Q: The target is a CsbD-like domain-containing protein from Dictyobacteraceae.

Target sequence: MSNEYENKDLGTKGDENTLKGKAKEAAGKIQSALGKATDNPKIEGKGDARQVEGKTQKTVGHTERKIDNALDPEKP

Starting nanobody, numbered sequentially: QVQLQESGGGLVQAGGSLRLSCAASGNIPSDNVMGWYRQAPGKERELVAGILGGGIADYADSVKGRFTISRDNAKNTVYLQMNSLKPEDTAVYYCAVVLLAPSPGGDDYPYWGQGTQVTVSS

Predicted structure:
Amino acid sequence: MSNEYENKDLGTKGDENTLKGKAKEAAGKIQSALGKATDNPKIEGKGDARQVEGKTQKTVGHTERKIDNALDPEKP
Amino acid sequence: QVQLQESGGGLVQAGGSLRLSCAASGNIPSDNVMGWYRQAPGKERELVAGILGGGIADYADSVKGRFTISRDNAKNTVYLQMNSLKPEDTAVYYCAVVLLAPSPGGDDYPYWGQGTQVTVSS
Repeated sequence: MSNEYENKDLGTKGDENTLKGKAKEAAGKIQSALGKATDNPKIEGKGDARQVEGKTQKTVGHTERKIDNALDPEKP
Repeated sequence: QVQLQESGGGLVQAGGSLRLSCAASGNIPSDNVMGWYRQAPGKERELVAGILGGGIADYADSVKGRFTISRDNAKNTVYLQMNSLKPEDTAVYYCAVVLLAPSPGGDDYPYWGQGTQVTVSS
């Protein structure tokens, strides 16, 4: 029987979001470099947008880890 | 599903060199970024280098001039040549492949390898 409270803790979710965000950010940065190298504003713009999305997801992940650390009963 | 297998890690003295390899298996769409990340004890995983299929690459500032990333598209394999290694390069090195969605905000999907240990002794 599934437990309705069976969830990943916030820290684990945060770490996953951080890793996904870092990967997207890196990929976006390299795609932007391609757009610049080929004078292709559409490709550069896609890379820039992907970089922003990755930074946002990374920031969410860091925030979730920070909140989880603050709520950990084993820490002050 | 994409599976990644890293190899080439080990113990090396400072100033030495290692070459890491990562083979991706499965049906991989051509629009992807392959790369290497590393995680030292107590630190967050960080980008080391990434490369598109056309050869455009980017590097972390800390490894520029010492590390070279390359890829063999026919083998779906990415390589990291690490020269002039320092004790600060000691970490678990993870291969990653990011499948790029056609549009930003789509379902970009990162695959991660299991990691290979690199230890640089002084």

A: The structures and binding effects that follow, however plausible, are computed rather than measured.

Q: Is G50F+L52Y predicted to bind more strongly or more weakly than the starting design?

A: Far more weakly. In the binder's CDR2, G50 grazes target I30, while L52 rests against target I30 and L34. With both swaps, no reliable pose emerges. The aromatic rings may crowd this hydrophobic patch, though neither can be blamed separately.

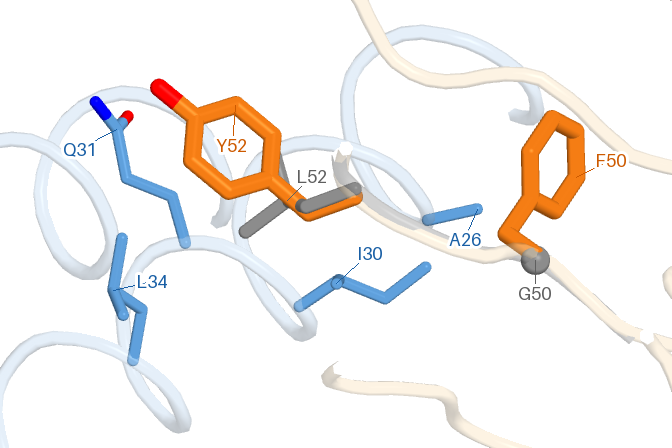
G50F+L52Y is overlaid on the earlier pose near target A26, I30, Q31 and L34, with old side chains gray, new ones orange and target residues blue. Here and below, any dashes link polar atoms that lie close in one sampled model; only those that persist from model to model count as bonds in the text.

Q: With I56F+G105E, does the modelled hold on the target change?

A: Not really. In CDR2, F56 adds target I30 to isoleucine's contacts with A33 and L34. In CDR3, E105 gives up glycine's faint contact with target E53. Binder D58 also loses its salt bridge to target K29, so gains and losses may cancel. The starting design stays.

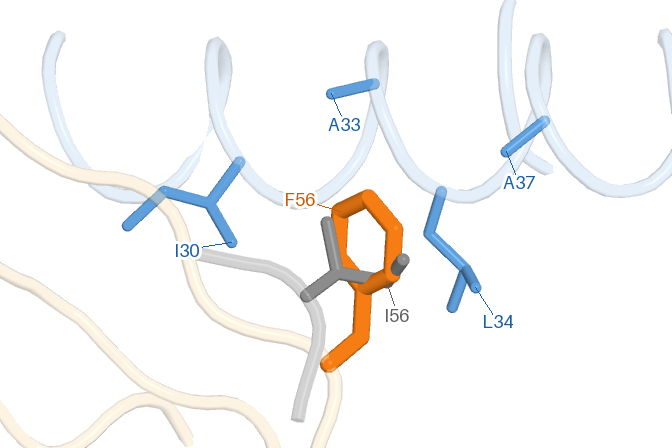
I56F is shown with target I30, A33, L34 and A37.

Q: Does P110V help, hurt or leave predicted binding alone?

A: It helps. This CDR3 proline lies against target K20 and A23. Valine keeps the A23 contact, and the binder's framework Y37 now meets A23 too. Freeing the backbone from proline's ring may let the binder settle around that small alanine. This becomes the best design so far.

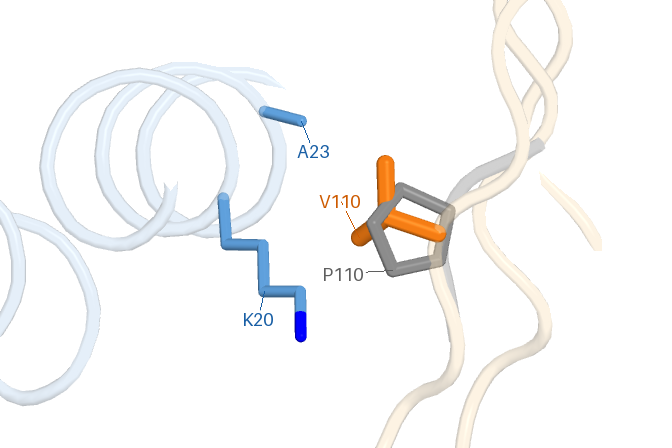
P110V is shown with target K20 and A23.

Q: Is I51V expected to increase affinity?

A: No change is expected. Either residue at this CDR2 position only brushes target I30, so removing a methyl group probably costs little. The swap is not kept.

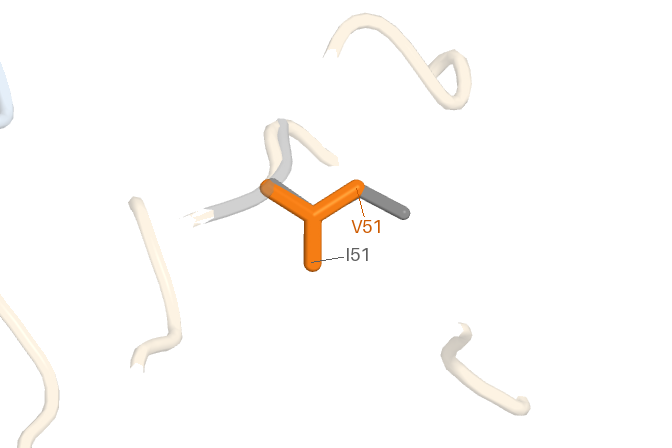
I51V is shown, with no target residue close enough to draw.

Q: Is G50D+L52I a stronger or weaker binder than the best design so far?

A: Far weaker, by prediction. The nanobody adopts a different pose, with D50 forming a salt bridge to target K22 and I52 meeting target A26 instead of I30 and L34. The new charge pair apparently cannot make up for leaving the original hydrophobic site.

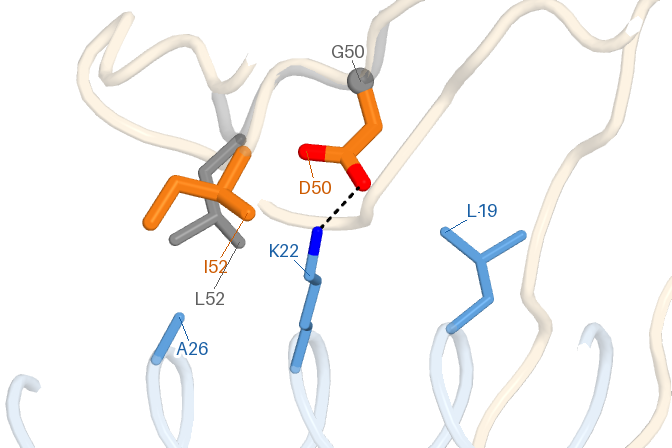
G50D+L52I is shown with target L19, K22 and A26, the old binder overlaid on the new pose.

Q: Does A101V+D108Y alter the predicted grip?

A: Yes, it loses hold badly, and no dependable pose is found. In CDR3, A101 only skims target R50, but D108 lies against target K24 and R50 and forms a salt bridge with R50. Losing that negative charge is a plausible cause, although valine may contribute.

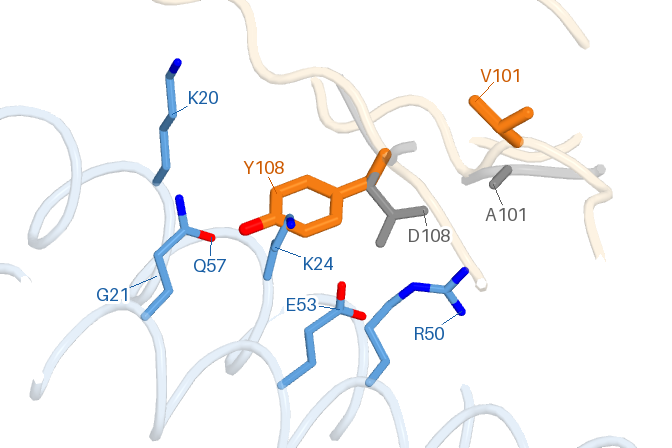
A101V+D108Y is overlaid on the earlier pose near target K20, K24, R50 and E53.

Q: How does G53R+V110P rate in the predictions?

A: It hurts. CDR2 position 53 makes no lasting contact as glycine or arginine. Restored P110 touches target K20 again, but binder Y37 loses target A23 and binder V98 loses target A27. New CDR3 backbone hydrogen bonds to target K24 and R50 apparently do not compensate. V110 stays.

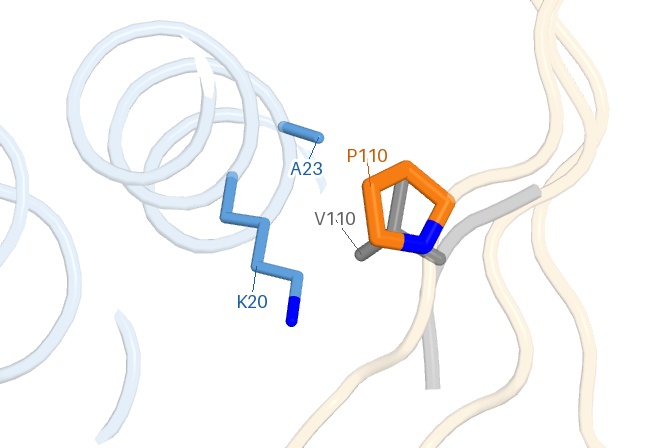
V110P is shown with target K20 and A23.

Q: Should I51M raise the computed affinity?

A: No, it comes out level. Methionine, like isoleucine and valine, scarcely reaches target I30, which suggests this position contributes little directly. I51 stays.

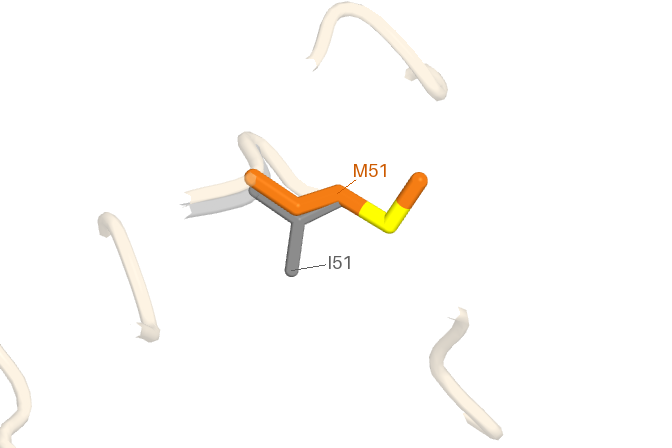
I51M is shown, with no target residue close enough to draw.

Q: Is the D58R candidate predicted to be stronger or weaker?

A: Much weaker. D58, in CDR2, rests on target I30, and arginine leaves no trustworthy pose. Target K29 is nearby, so a long, positively charged side chain probably meets repulsion there.

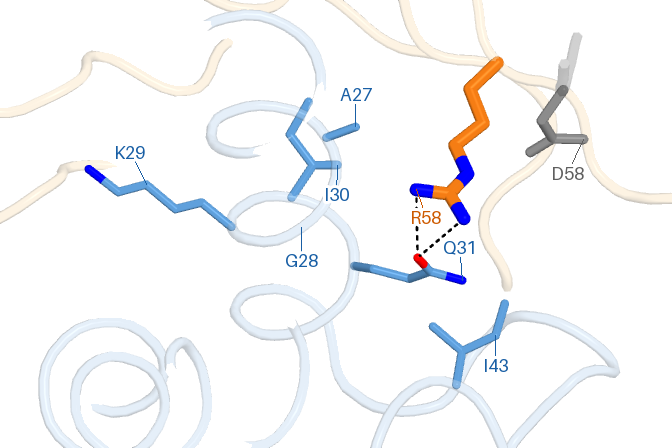
D58R is shown with target residues including K29, I30 and Q31.

Q: Does Y109E+V110P hold on any differently in the model?

A: Not really. CDR3 position 109 has no stable contact either way. The other contacts change as they do with G53R+V110P, including the lost packing on target A23 and A27, so they don't explain the different outcome. Glutamate might offset the proline. Neither swap is kept.

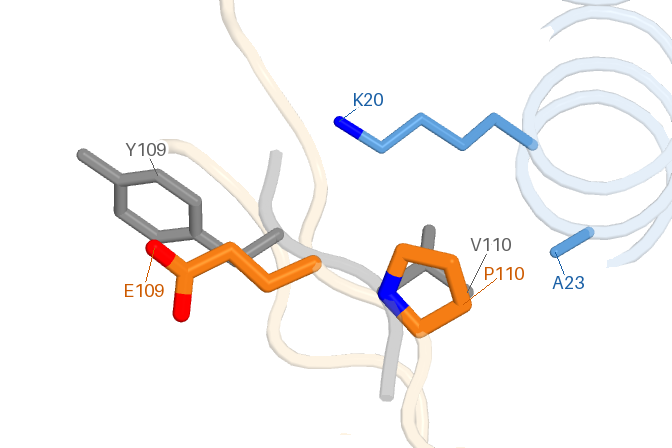
Y109E+V110P is shown with target K20 and A23.

Q: Rate I56T+Y109E: is it predicted to help, hurt or be neutral?

A: It helps. Threonine preserves isoleucine's contact with target L34, E109 makes no lasting contact, and binder P104 gains packing against target R50. Extra negative charge may suit this lysine-rich site from a distance, but neither swap is isolated. Both join V110 in the best design so far.

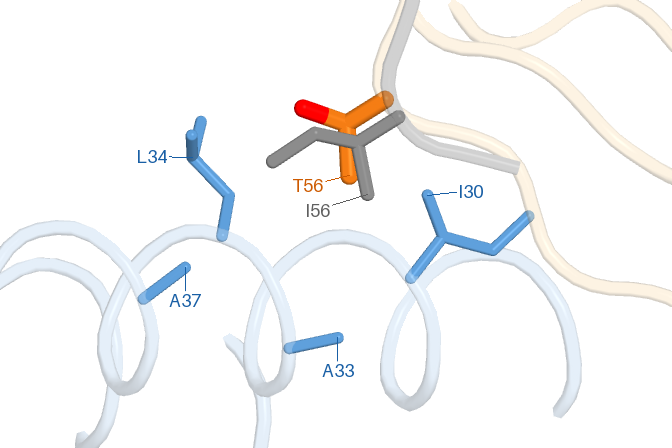
I56T is shown with target I30, A33, L34 and A37.

Q: Is S103K+D108Y expected to increase affinity?

A: No, a large decrease is expected, with no reliable pose. In CDR3, S103 lightly touches target R50, so lysine would bring like charges together just as tyrosine removes D108's salt bridge. Either could be responsible.

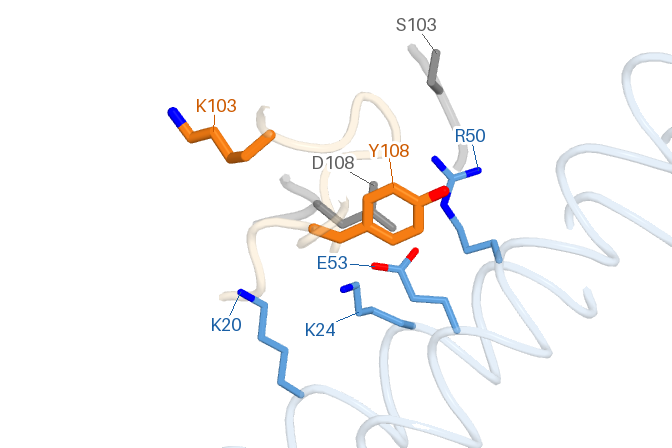
S103K+D108Y is overlaid on the earlier pose near target K20, K24, R50 and E53.

Q: Does D58M come out stronger or weaker?

A: Neither, its predicted binding is about on par. Methionine keeps the contact with target I30 and adds packing against K29. Set beside arginine, this suggests that the position can do without negative charge but dislikes positive charge. D58 stays.

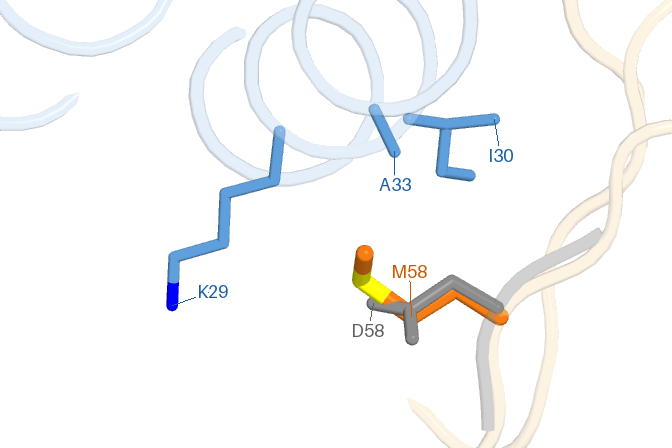
D58M is shown with target K29, I30 and A33.

Q: Does P104S+D108N change the modelled hold?

A: Yes, it weakens sharply, and the pose becomes uncertain. Binder P104 sits against target K46, A49 and R50, and serine lacks its ring and rigidity. Asparagine keeps aspartate's shape but cannot form the salt bridge to R50. Both losses could matter.

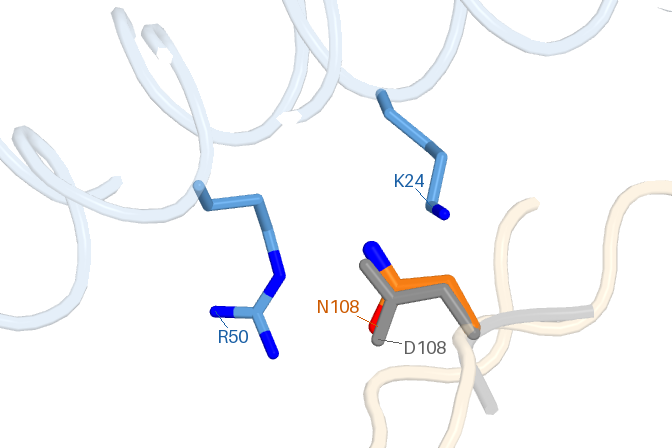
D108N is overlaid on the earlier pose near target K24 and R50.

Q: What is the predicted verdict on G50I+P104D?

A: It hurts greatly. Binder I50 gains packing on target A26 and I30, but D104 loses proline's contacts and binder T56 leaves target L34. Bulk at 50 may push CDR2 away, while aspartate finds no steady partner despite the basic residues around proline's old seat.

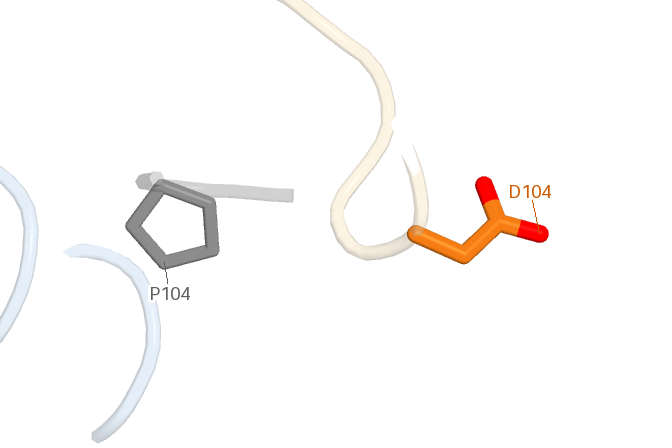
P104D is shown with the old binder overlaid on the new pose and no target residue close enough to draw.

Q: Would T56V+V110P be expected to raise affinity?

A: No, a decrease is expected. Binder V56 adds target A33, and D108 gains a salt bridge to target K24. However, P110 loses target A23, and binder V98 loses both A23 and A27. That lost packing may outweigh the gains. T56 and V110 stay.

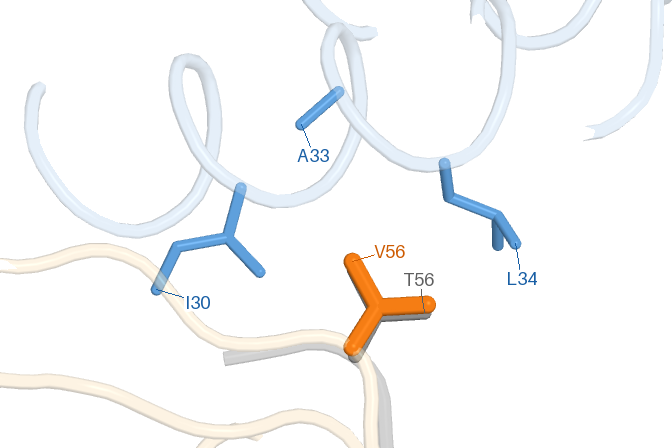
T56V is shown with target I30, A33 and L34.

Q: Is V98L+L100V stronger or weaker than the best design so far?

A: It is predicted to be far weaker, with no convincing pose. In CDR3, V98 fits against target A23 and A27, and L100 against target R50. Lengthening one and shortening the other preserves hydrophobicity, so shape is the likely issue.

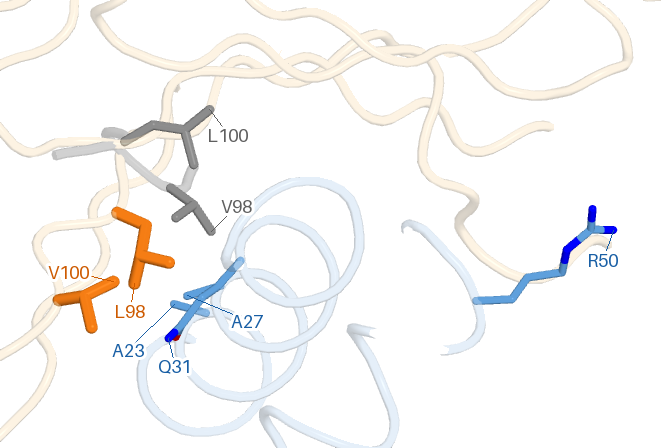
V98L+L100V is shown with target A23, A27, Q31 and R50.

Q: Does G50F alone affect the predicted hold?

A: Yes, it loses a great deal. The ring meets target K22, A23 and A26, but the pose shifts. Binder V33 leaves target A27, Y37 trades target A23 for L19, and E44 loses its salt bridge to target K22. As with the other swaps here, a side chain seems to disrupt a close approach that glycine allows.

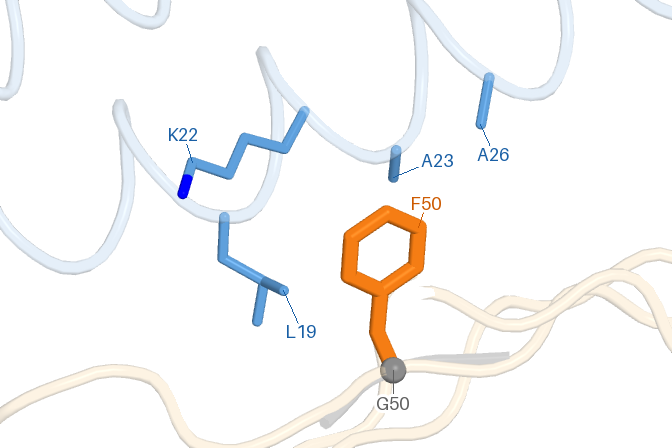
G50F is shown with target L19, K22, A23 and A26, the old binder overlaid on the new pose.

Q: Which design is best overall?

A: The one carrying I56T+Y109E+P110V. It is predicted to bind far better than the start, with a confidently modelled interface.

Final sequence: QVQLQESGGGLVQAGGSLRLSCAASGNIPSDNVMGWYRQAPGKERELVAGILGGGTADYADSVKGRFTISRDNAKNTVYLQMNSLKPEDTAVYYCAVVLLAPSPGGDDEVYWGQGTQVTVSS

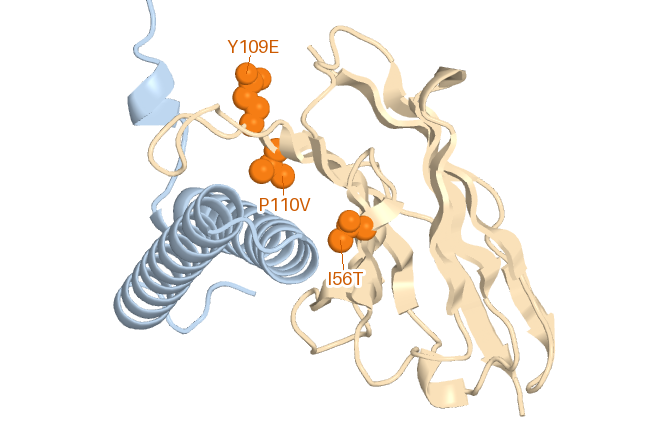
The final complex has the target pale blue, the binder pale orange and the changed side chains as orange spheres.

Q: What does this target want from a binder?

A: The predictions favor closely fitted hydrophobic side chains along the target's helical face from L19 to L34. Binder W112 and R45 cover target L19, while Y37, V98 and V110 gather around target A23. Binder L47 meets target A26, V33 and V98 meet A27, and L52 covers I30 and L34. Valine is preferred to proline at binder position 110.

For the target's basic residues, the predictions favor acidic partners: binder E44 for K22 and D108 for R50. Binder L100 and P104 add packing on R50, and the CDR3 backbone hydrogen-bonds to target K46 and R50. Binder T56 and E109 are favored as a pair, while position 51 accepts similar hydrophobic residues.

The clearest things to avoid in the binder are bulk at G50 and arginine at 58. Replacing L52, V98, L100, P104 or D108 also looks risky, though that evidence comes only from paired swaps. Added contacts bring no predicted benefit when the existing fit is lost.